Changes to an antibody Fv against a Listeria helix-turn-helix protein

The target was a helix-turn-helix domain-containing protein from Listeria.

Target sequence: MPAVLVKEKISTVIEKKGLKKKYVANKLGITPETFGRKLNKPNTFSAMQIASLVEVLGVPIEALDFEVKNF

Starting Fv, with heavy (HC) and light (LC) chains each numbered sequentially: VH: EVQLVESGGGLVQPGGSLRLSCAASGYTFSTYDINWVRQAPGKGLEWVGWIDPGDSDTTYAADFKRRFTFSLDTSKSTAYLQMNSLRAEDTAVYYCAKEPDGYNSPHGSLDVWGQGTLVTVSS VL: DIQLTQSPSSLSASVGDRVTITCSASQDVGKGLNWYQQKPGKAPKVLIYFATSLQSGVPSRFSGSGSGTDFTLTISSLQPEDFATYYCQQGRFQPYTFGQGTKVEIK

All structures and binding outcomes here were computed, not measured.

In the first trial, HC p.Tyr103Phe with HC p.Asn104Gln was predicted to be binding-neutral. These CDR-H3 changes removed a hydroxyl and lengthened an amide side chain. Neither the starting design nor the variant could be placed reliably on the target, and the start remained the running best.

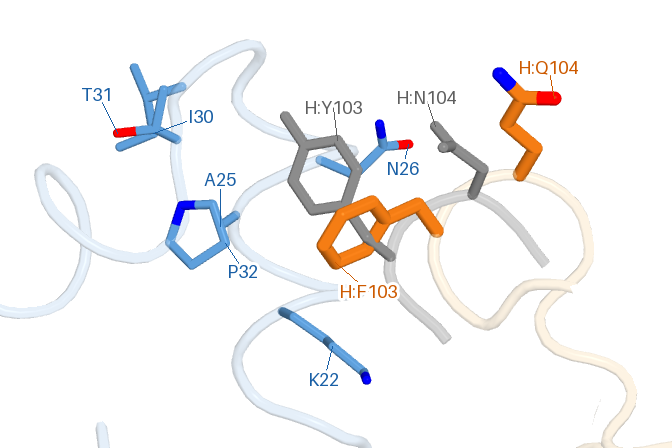
HC p.Tyr103Phe and HC p.Asn104Gln with target Lys22, Ala25 and Asn26; close-ups show old side chains in gray, new ones in orange and target residues in blue. Only one of the repeated predictions is pictured each time, with dashes for its possible hydrogen bonds; the discussion ignores those that don't recur across predictions.

With HC p.Glu99Asn and LC p.Phe93Trp, predicted affinity decreased. The pair took a negative charge from CDR-H3 and enlarged an aromatic ring in CDR-L3. The pose stayed uncertain, so contacts could not explain the result, and both changes were dropped.

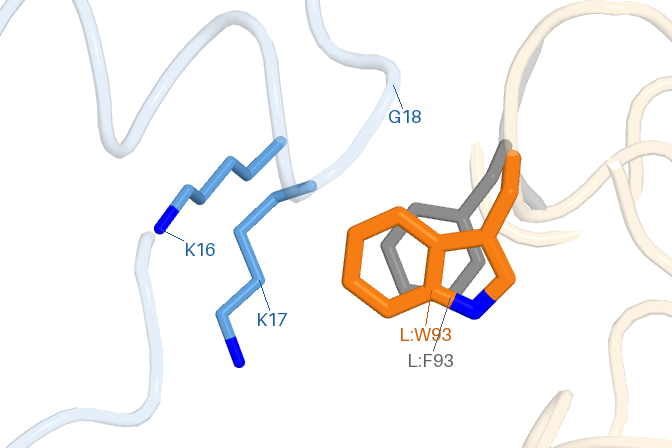
LC p.Phe93Trp with target Lys16, Lys17 and Gly18, the old binder overlaid on the new pose.

As a result of HC p.Asp33Gln and HC p.Pro106Ile, modelled affinity fell. CDR-H1 lost an acid and CDR-H3 a backbone-constraining proline. Either might have mattered, but no dependable pose emerged to tell them apart. Neither was kept.

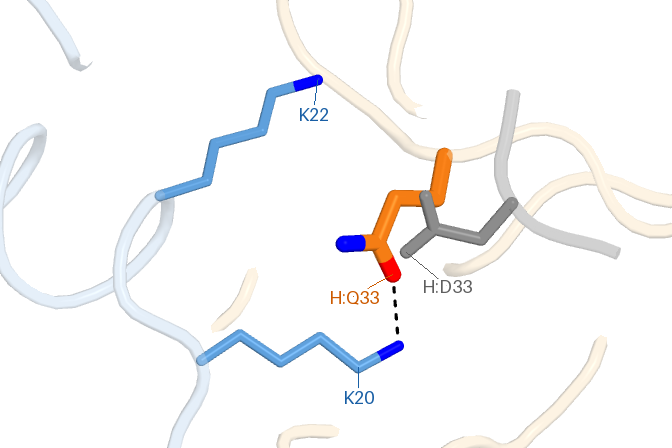
HC p.Asp33Gln with target Lys20 and Lys22.

Swapping in HC p.Asp57Glu and HC p.Asn104Tyr left an about equally good predicted binder. This variant did settle into a pose, with the longer CDR-H2 acid resting against target Lys21 and the tyrosine grazing target Asn26. The running best stayed as it was.

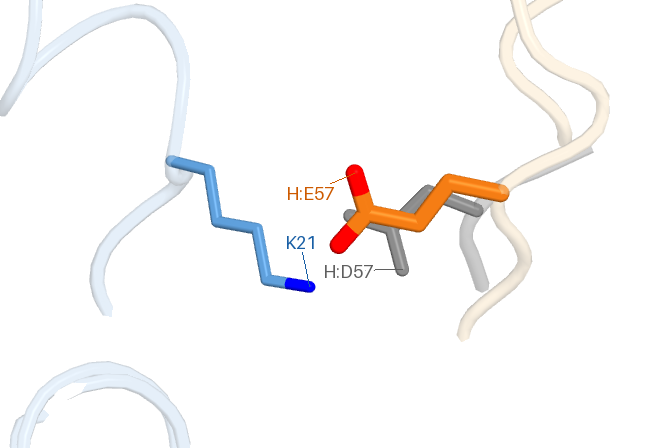
HC p.Asp57Glu with target Lys21.

After HC p.Asp33Leu and HC p.Gly102Phe, predicted binding was reduced. Hydrophobic side chains replaced an acid and a flexible CDR-H3 glycine, and the pose was unresolved. Both discarded variants at HC position 33 had lost its charge, though each carried a second change.

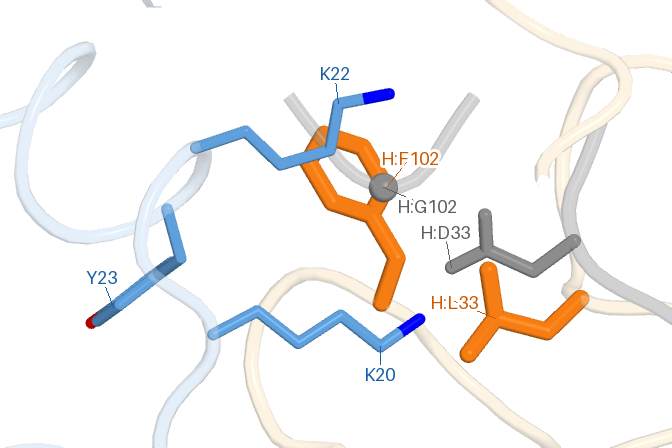
HC p.Gly102Phe and HC p.Asp33Leu with target Lys20, Lys22 and Tyr23.

HC p.Gly108Ala was a predicted gain for binding and became the running best. The alanine made no lasting target contact, so it may have acted by restricting the CDR-H3 backbone. The Fv now had a defined pose, with heavy-chain acids facing target Lys20 and Lys22.

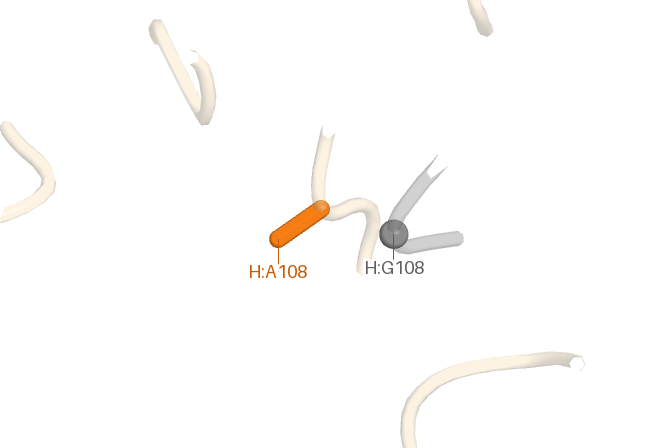
HC p.Gly108Ala, with no target residue near enough to draw.

With LC p.Gln94Asn, affinity was expected to stay roughly put. The CDR-L3 glutamine had brushed the target loop at Gly18, Leu19 and Lys20, while the shorter asparagine brushed target Glu15 and Gly18. Such marginal contacts apparently mattered little, and glutamine was retained.

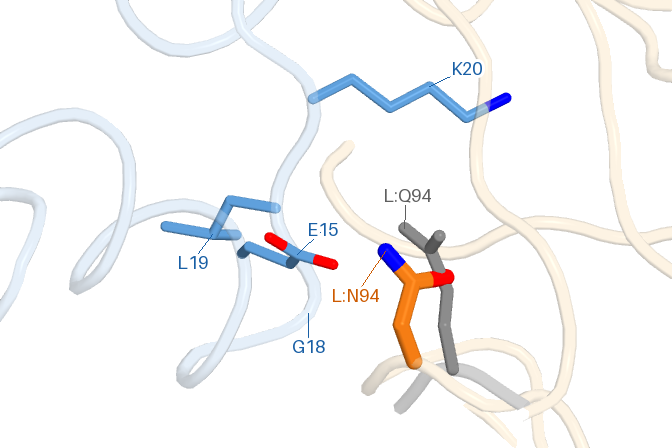
LC p.Gln94Asn with target Glu15, Gly18, Leu19 and Lys20.

As a result of HC p.Asp52Glu and HC p.Asp57Glu, computed affinity decreased. In CDR-H2, Asp52 had formed a salt bridge with target Lys22, and Asp57 had only skimmed target Lys21. The variant lost its reliable pose and was set aside. Charge was conserved, so extra length may have spoiled the fit, perhaps at the established bridge.

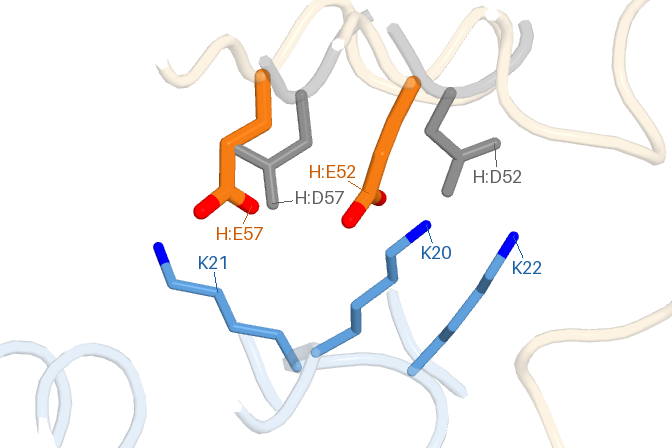
HC p.Asp52Glu and HC p.Asp57Glu with target Lys20, Lys21 and Lys22.

Swapping in HC p.Asp33Glu and LC p.Tyr96Phe gave a weaker predicted binder, which was not kept. HC Asp33 had been salt-bridged to target Lys20 and Lys22, and LC Tyr96 had lightly touched Lys20. With the acid lengthened and the hydroxyl gone, the pose became uncertain. The two effects could not be separated.

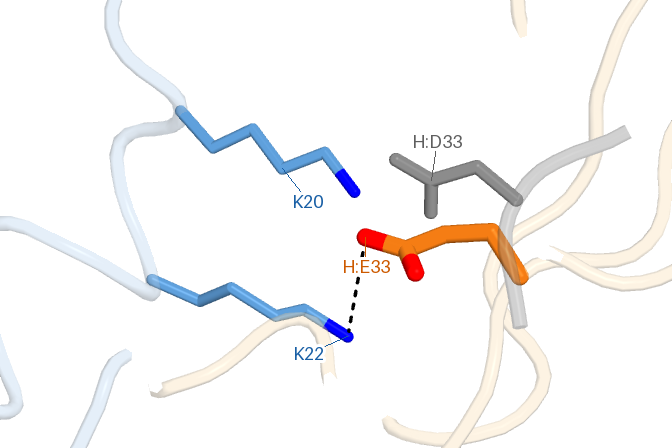
HC p.Asp33Glu with target Lys20 and Lys22.

Modelled binding after HC p.Glu99Trp was reduced. The glutamate had made a salt bridge with target Lys20, whereas the tryptophan variant had no trustworthy pose. Together with the earlier asparagine variant, this suggested that the position needed its negative charge. Glutamate stayed.

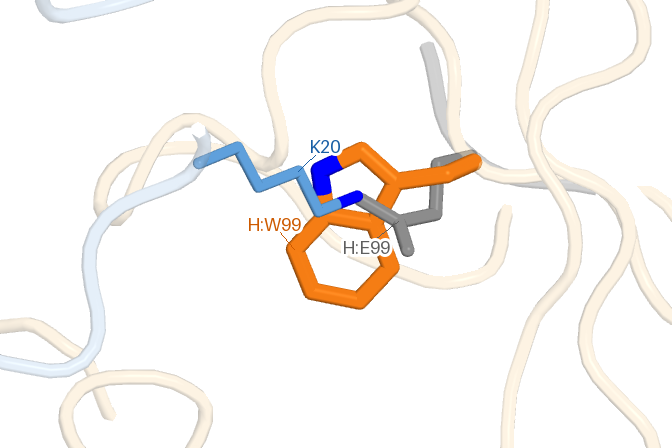
HC p.Glu99Trp with target Lys20, the variant overlaid on the earlier design's pose.

HC p.Ser105Asp with LC p.Arg92Phe was a predicted loss for binding. The CDR-H3 serine had grazed target Tyr23, and the CDR-L3 arginine had hydrogen-bonded to the backbone of target Lys17. A phenylalanine side chain cannot donate that bond, a possible reason why the pose became unreliable. The pair was dropped.

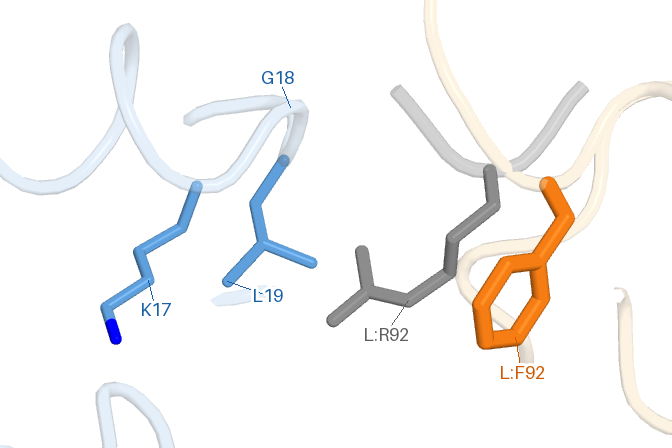
LC p.Arg92Phe with target Lys17, Gly18 and Leu19.

With HC p.His107Phe, predicted affinity increased, and the variant became the running best. Neither ring touched the target consistently, so direct contacts did not explain the gain. The more hydrophobic phenylalanine may have helped organize CDR-H3.

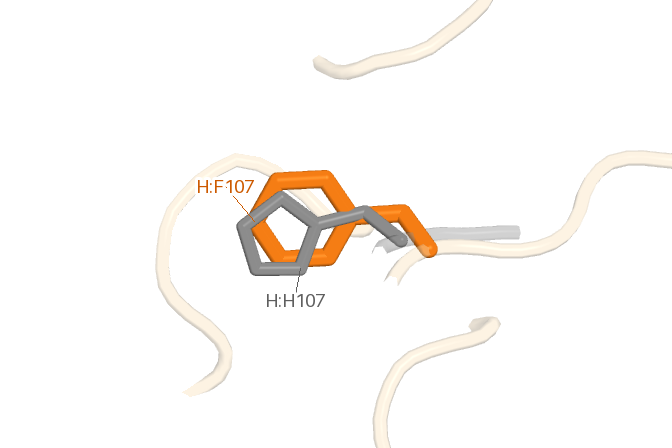
HC p.His107Phe, with no target residue in drawing range.

As a result of HC p.Asp57Glu and HC p.Asn104Ile, modelled affinity rose, and both were carried forward. By now HC Asp57 formed a salt bridge with target Lys21, which glutamate preserved. HC Asn104 had hydrogen-bonded to target Asn26, while isoleucine made no persistent contact.

Other contacts shifted too. HC Thr31 gained a backbone hydrogen bond to target Lys22, HC Pro106 gained a backbone-to-backbone bond with target Lys20, and HC Phe107 settled against target Gly18. HC Trp50 stopped packing on target Lys20, and HC Tyr103 lost its packing on target Lys22 and its backbone bond to target Asn26. The benefit plausibly came from this reseating, though neither change could be credited alone.

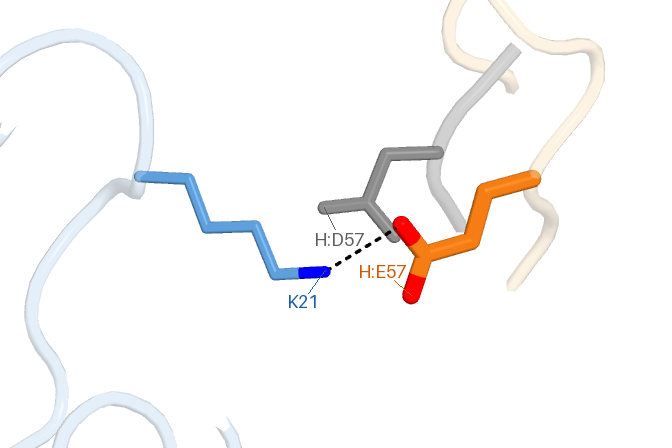
HC p.Asp57Glu with target Lys21.

Swapping in HC p.Asp33Glu and HC p.Gly102Pro produced a stronger predicted binder, the new running best. HC Glu33 kept the salt bridge to target Lys20 but packed against target Lys22 instead of bridging to it. HC Gly102 had only skimmed target Tyr23, whereas proline lay against Lys22; HC Tyr103 meanwhile lost its packing on target Asn26. Proline may have stiffened the loop while covering the lysine's hydrocarbon stem. Since p.Asp33Glu had also appeared in a losing pair, its value seemed to depend on context.

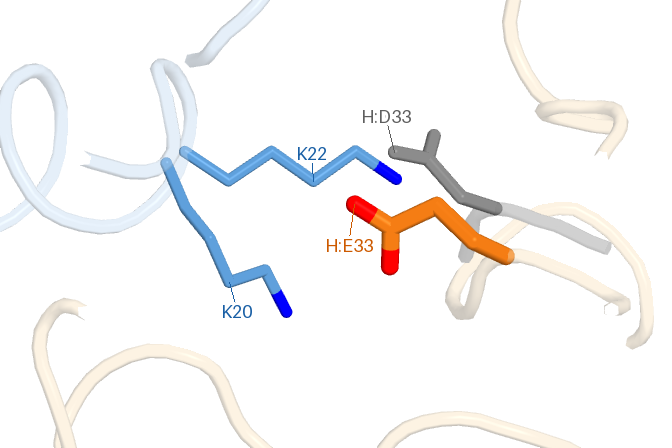
HC p.Asp33Glu with target Lys20 and Lys22.

After HC p.Ile104Thr, predicted binding was reduced, and isoleucine was retained. Neither residue held a target contact, and the loss came even though HC Tyr103 regained its packing on target Asn26. The larger, nonpolar isoleucine may have supported the loop's shape better.

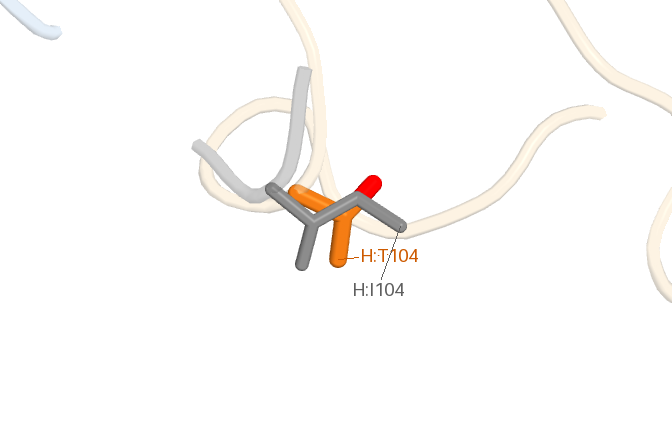
HC p.Ile104Thr, with no target residue close enough to show.

HC p.Ser105Asp with LC p.Arg92Met was a large predicted loss for binding and was discarded. HC Ser105 had lightly touched target Tyr23, while LC Arg92 had bonded to the backbone of target Lys17 and packed on target Gly18. No dependable pose remained. Methionine lacks arginine's hydrogen-bond donors, but both arginine replacements came with p.Ser105Asp, so the added acid could also have been responsible.

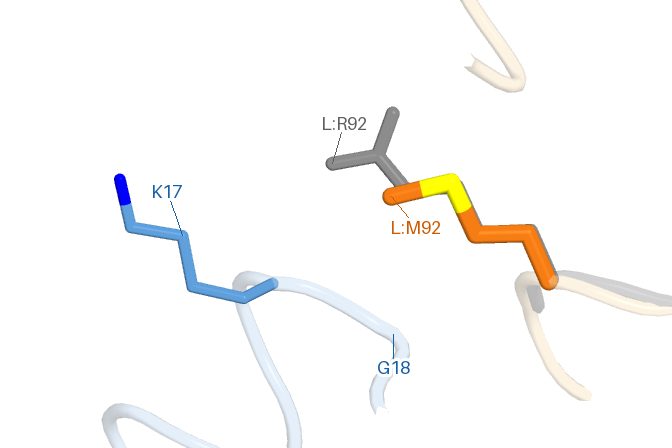
LC p.Arg92Met with target Lys17 and Gly18, the variant overlaid on the earlier design's pose.

With HC p.Ser30Ile and HC p.Thr31Ser, affinity was expected to hold about level. In CDR-H1, position 30 still just grazed target Lys22, and position 31 kept its backbone hydrogen bond to it, which probably explained the tolerance for different side chains. The running best was unchanged.

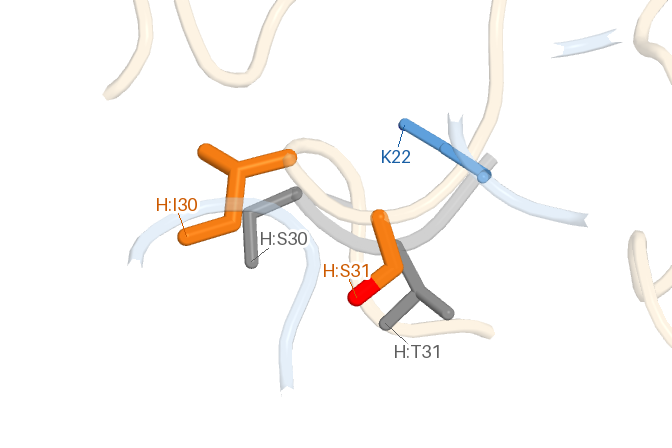
HC p.Thr31Ser and HC p.Ser30Ile with target Lys22.

The best design overall carried HC p.Asp33Glu, p.Asp57Glu, p.Gly102Pro, p.Asn104Ile, p.His107Phe and p.Gly108Ala, with the original LC. It was predicted to bind far better than the start, with moderate confidence in its modelled interface.

Final sequence: VH: EVQLVESGGGLVQPGGSLRLSCAASGYTFSTYEINWVRQAPGKGLEWVGWIDPGDSETTYAADFKRRFTFSLDTSKSTAYLQMNSLRAEDTAVYYCAKEPDPYISPFASLDVWGQGTLVTVSS VL: DIQLTQSPSSLSASVGDRVTITCSASQDVGKGLNWYQQKPGKAPKVLIYFATSLQSGVPSRFSGSGSGTDFTLTISSLQPEDFATYYCQQGRFQPYTFGQGTKVEIK

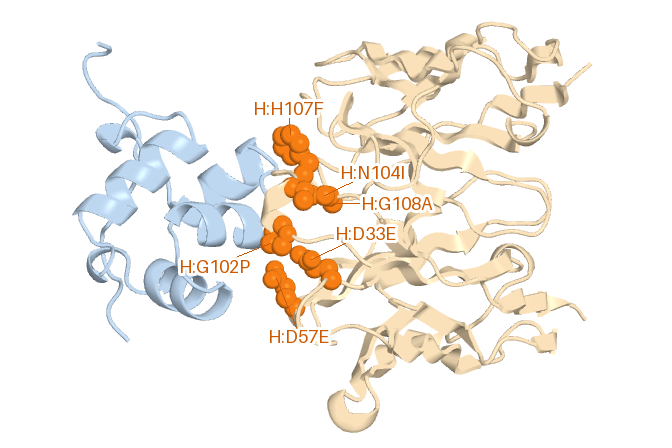
The final complex, with the target pale blue, the binder pale orange and side chains differing from the start as orange spheres.

The predictions favored acids facing the target's run of lysines, where a loop entered a helix: HC Glu33 and Glu99 for Lys20, HC Glu57 for Lys21, and HC Asp52 for Lys22. Backbone hydrogen bonds from HC Thr31 to target Lys22 and from HC Pro106 to target Lys20 accompanied these salt bridges. Rings supplied packing, with HC Pro102 on target Lys22, HC Pro106 on target Tyr23, HC Phe107 on target Gly18, and LC Phe93 on target Lys17 and Gly18. LC Arg92 offered a long hydrogen-bond donor to the target's Lys17 backbone. The models also preferred HC Ile104 over threonine and HC Ala108 over glycine, although neither made steady target contact.

The clearest thing to avoid was replacing the acid at HC 99 with a bulky neutral residue. Neutralizing HC 33, lengthening HC Asp52, and combining an acid at HC 105 with a hydrophobic residue at LC 92 were also disfavored, though only as parts of paired changes.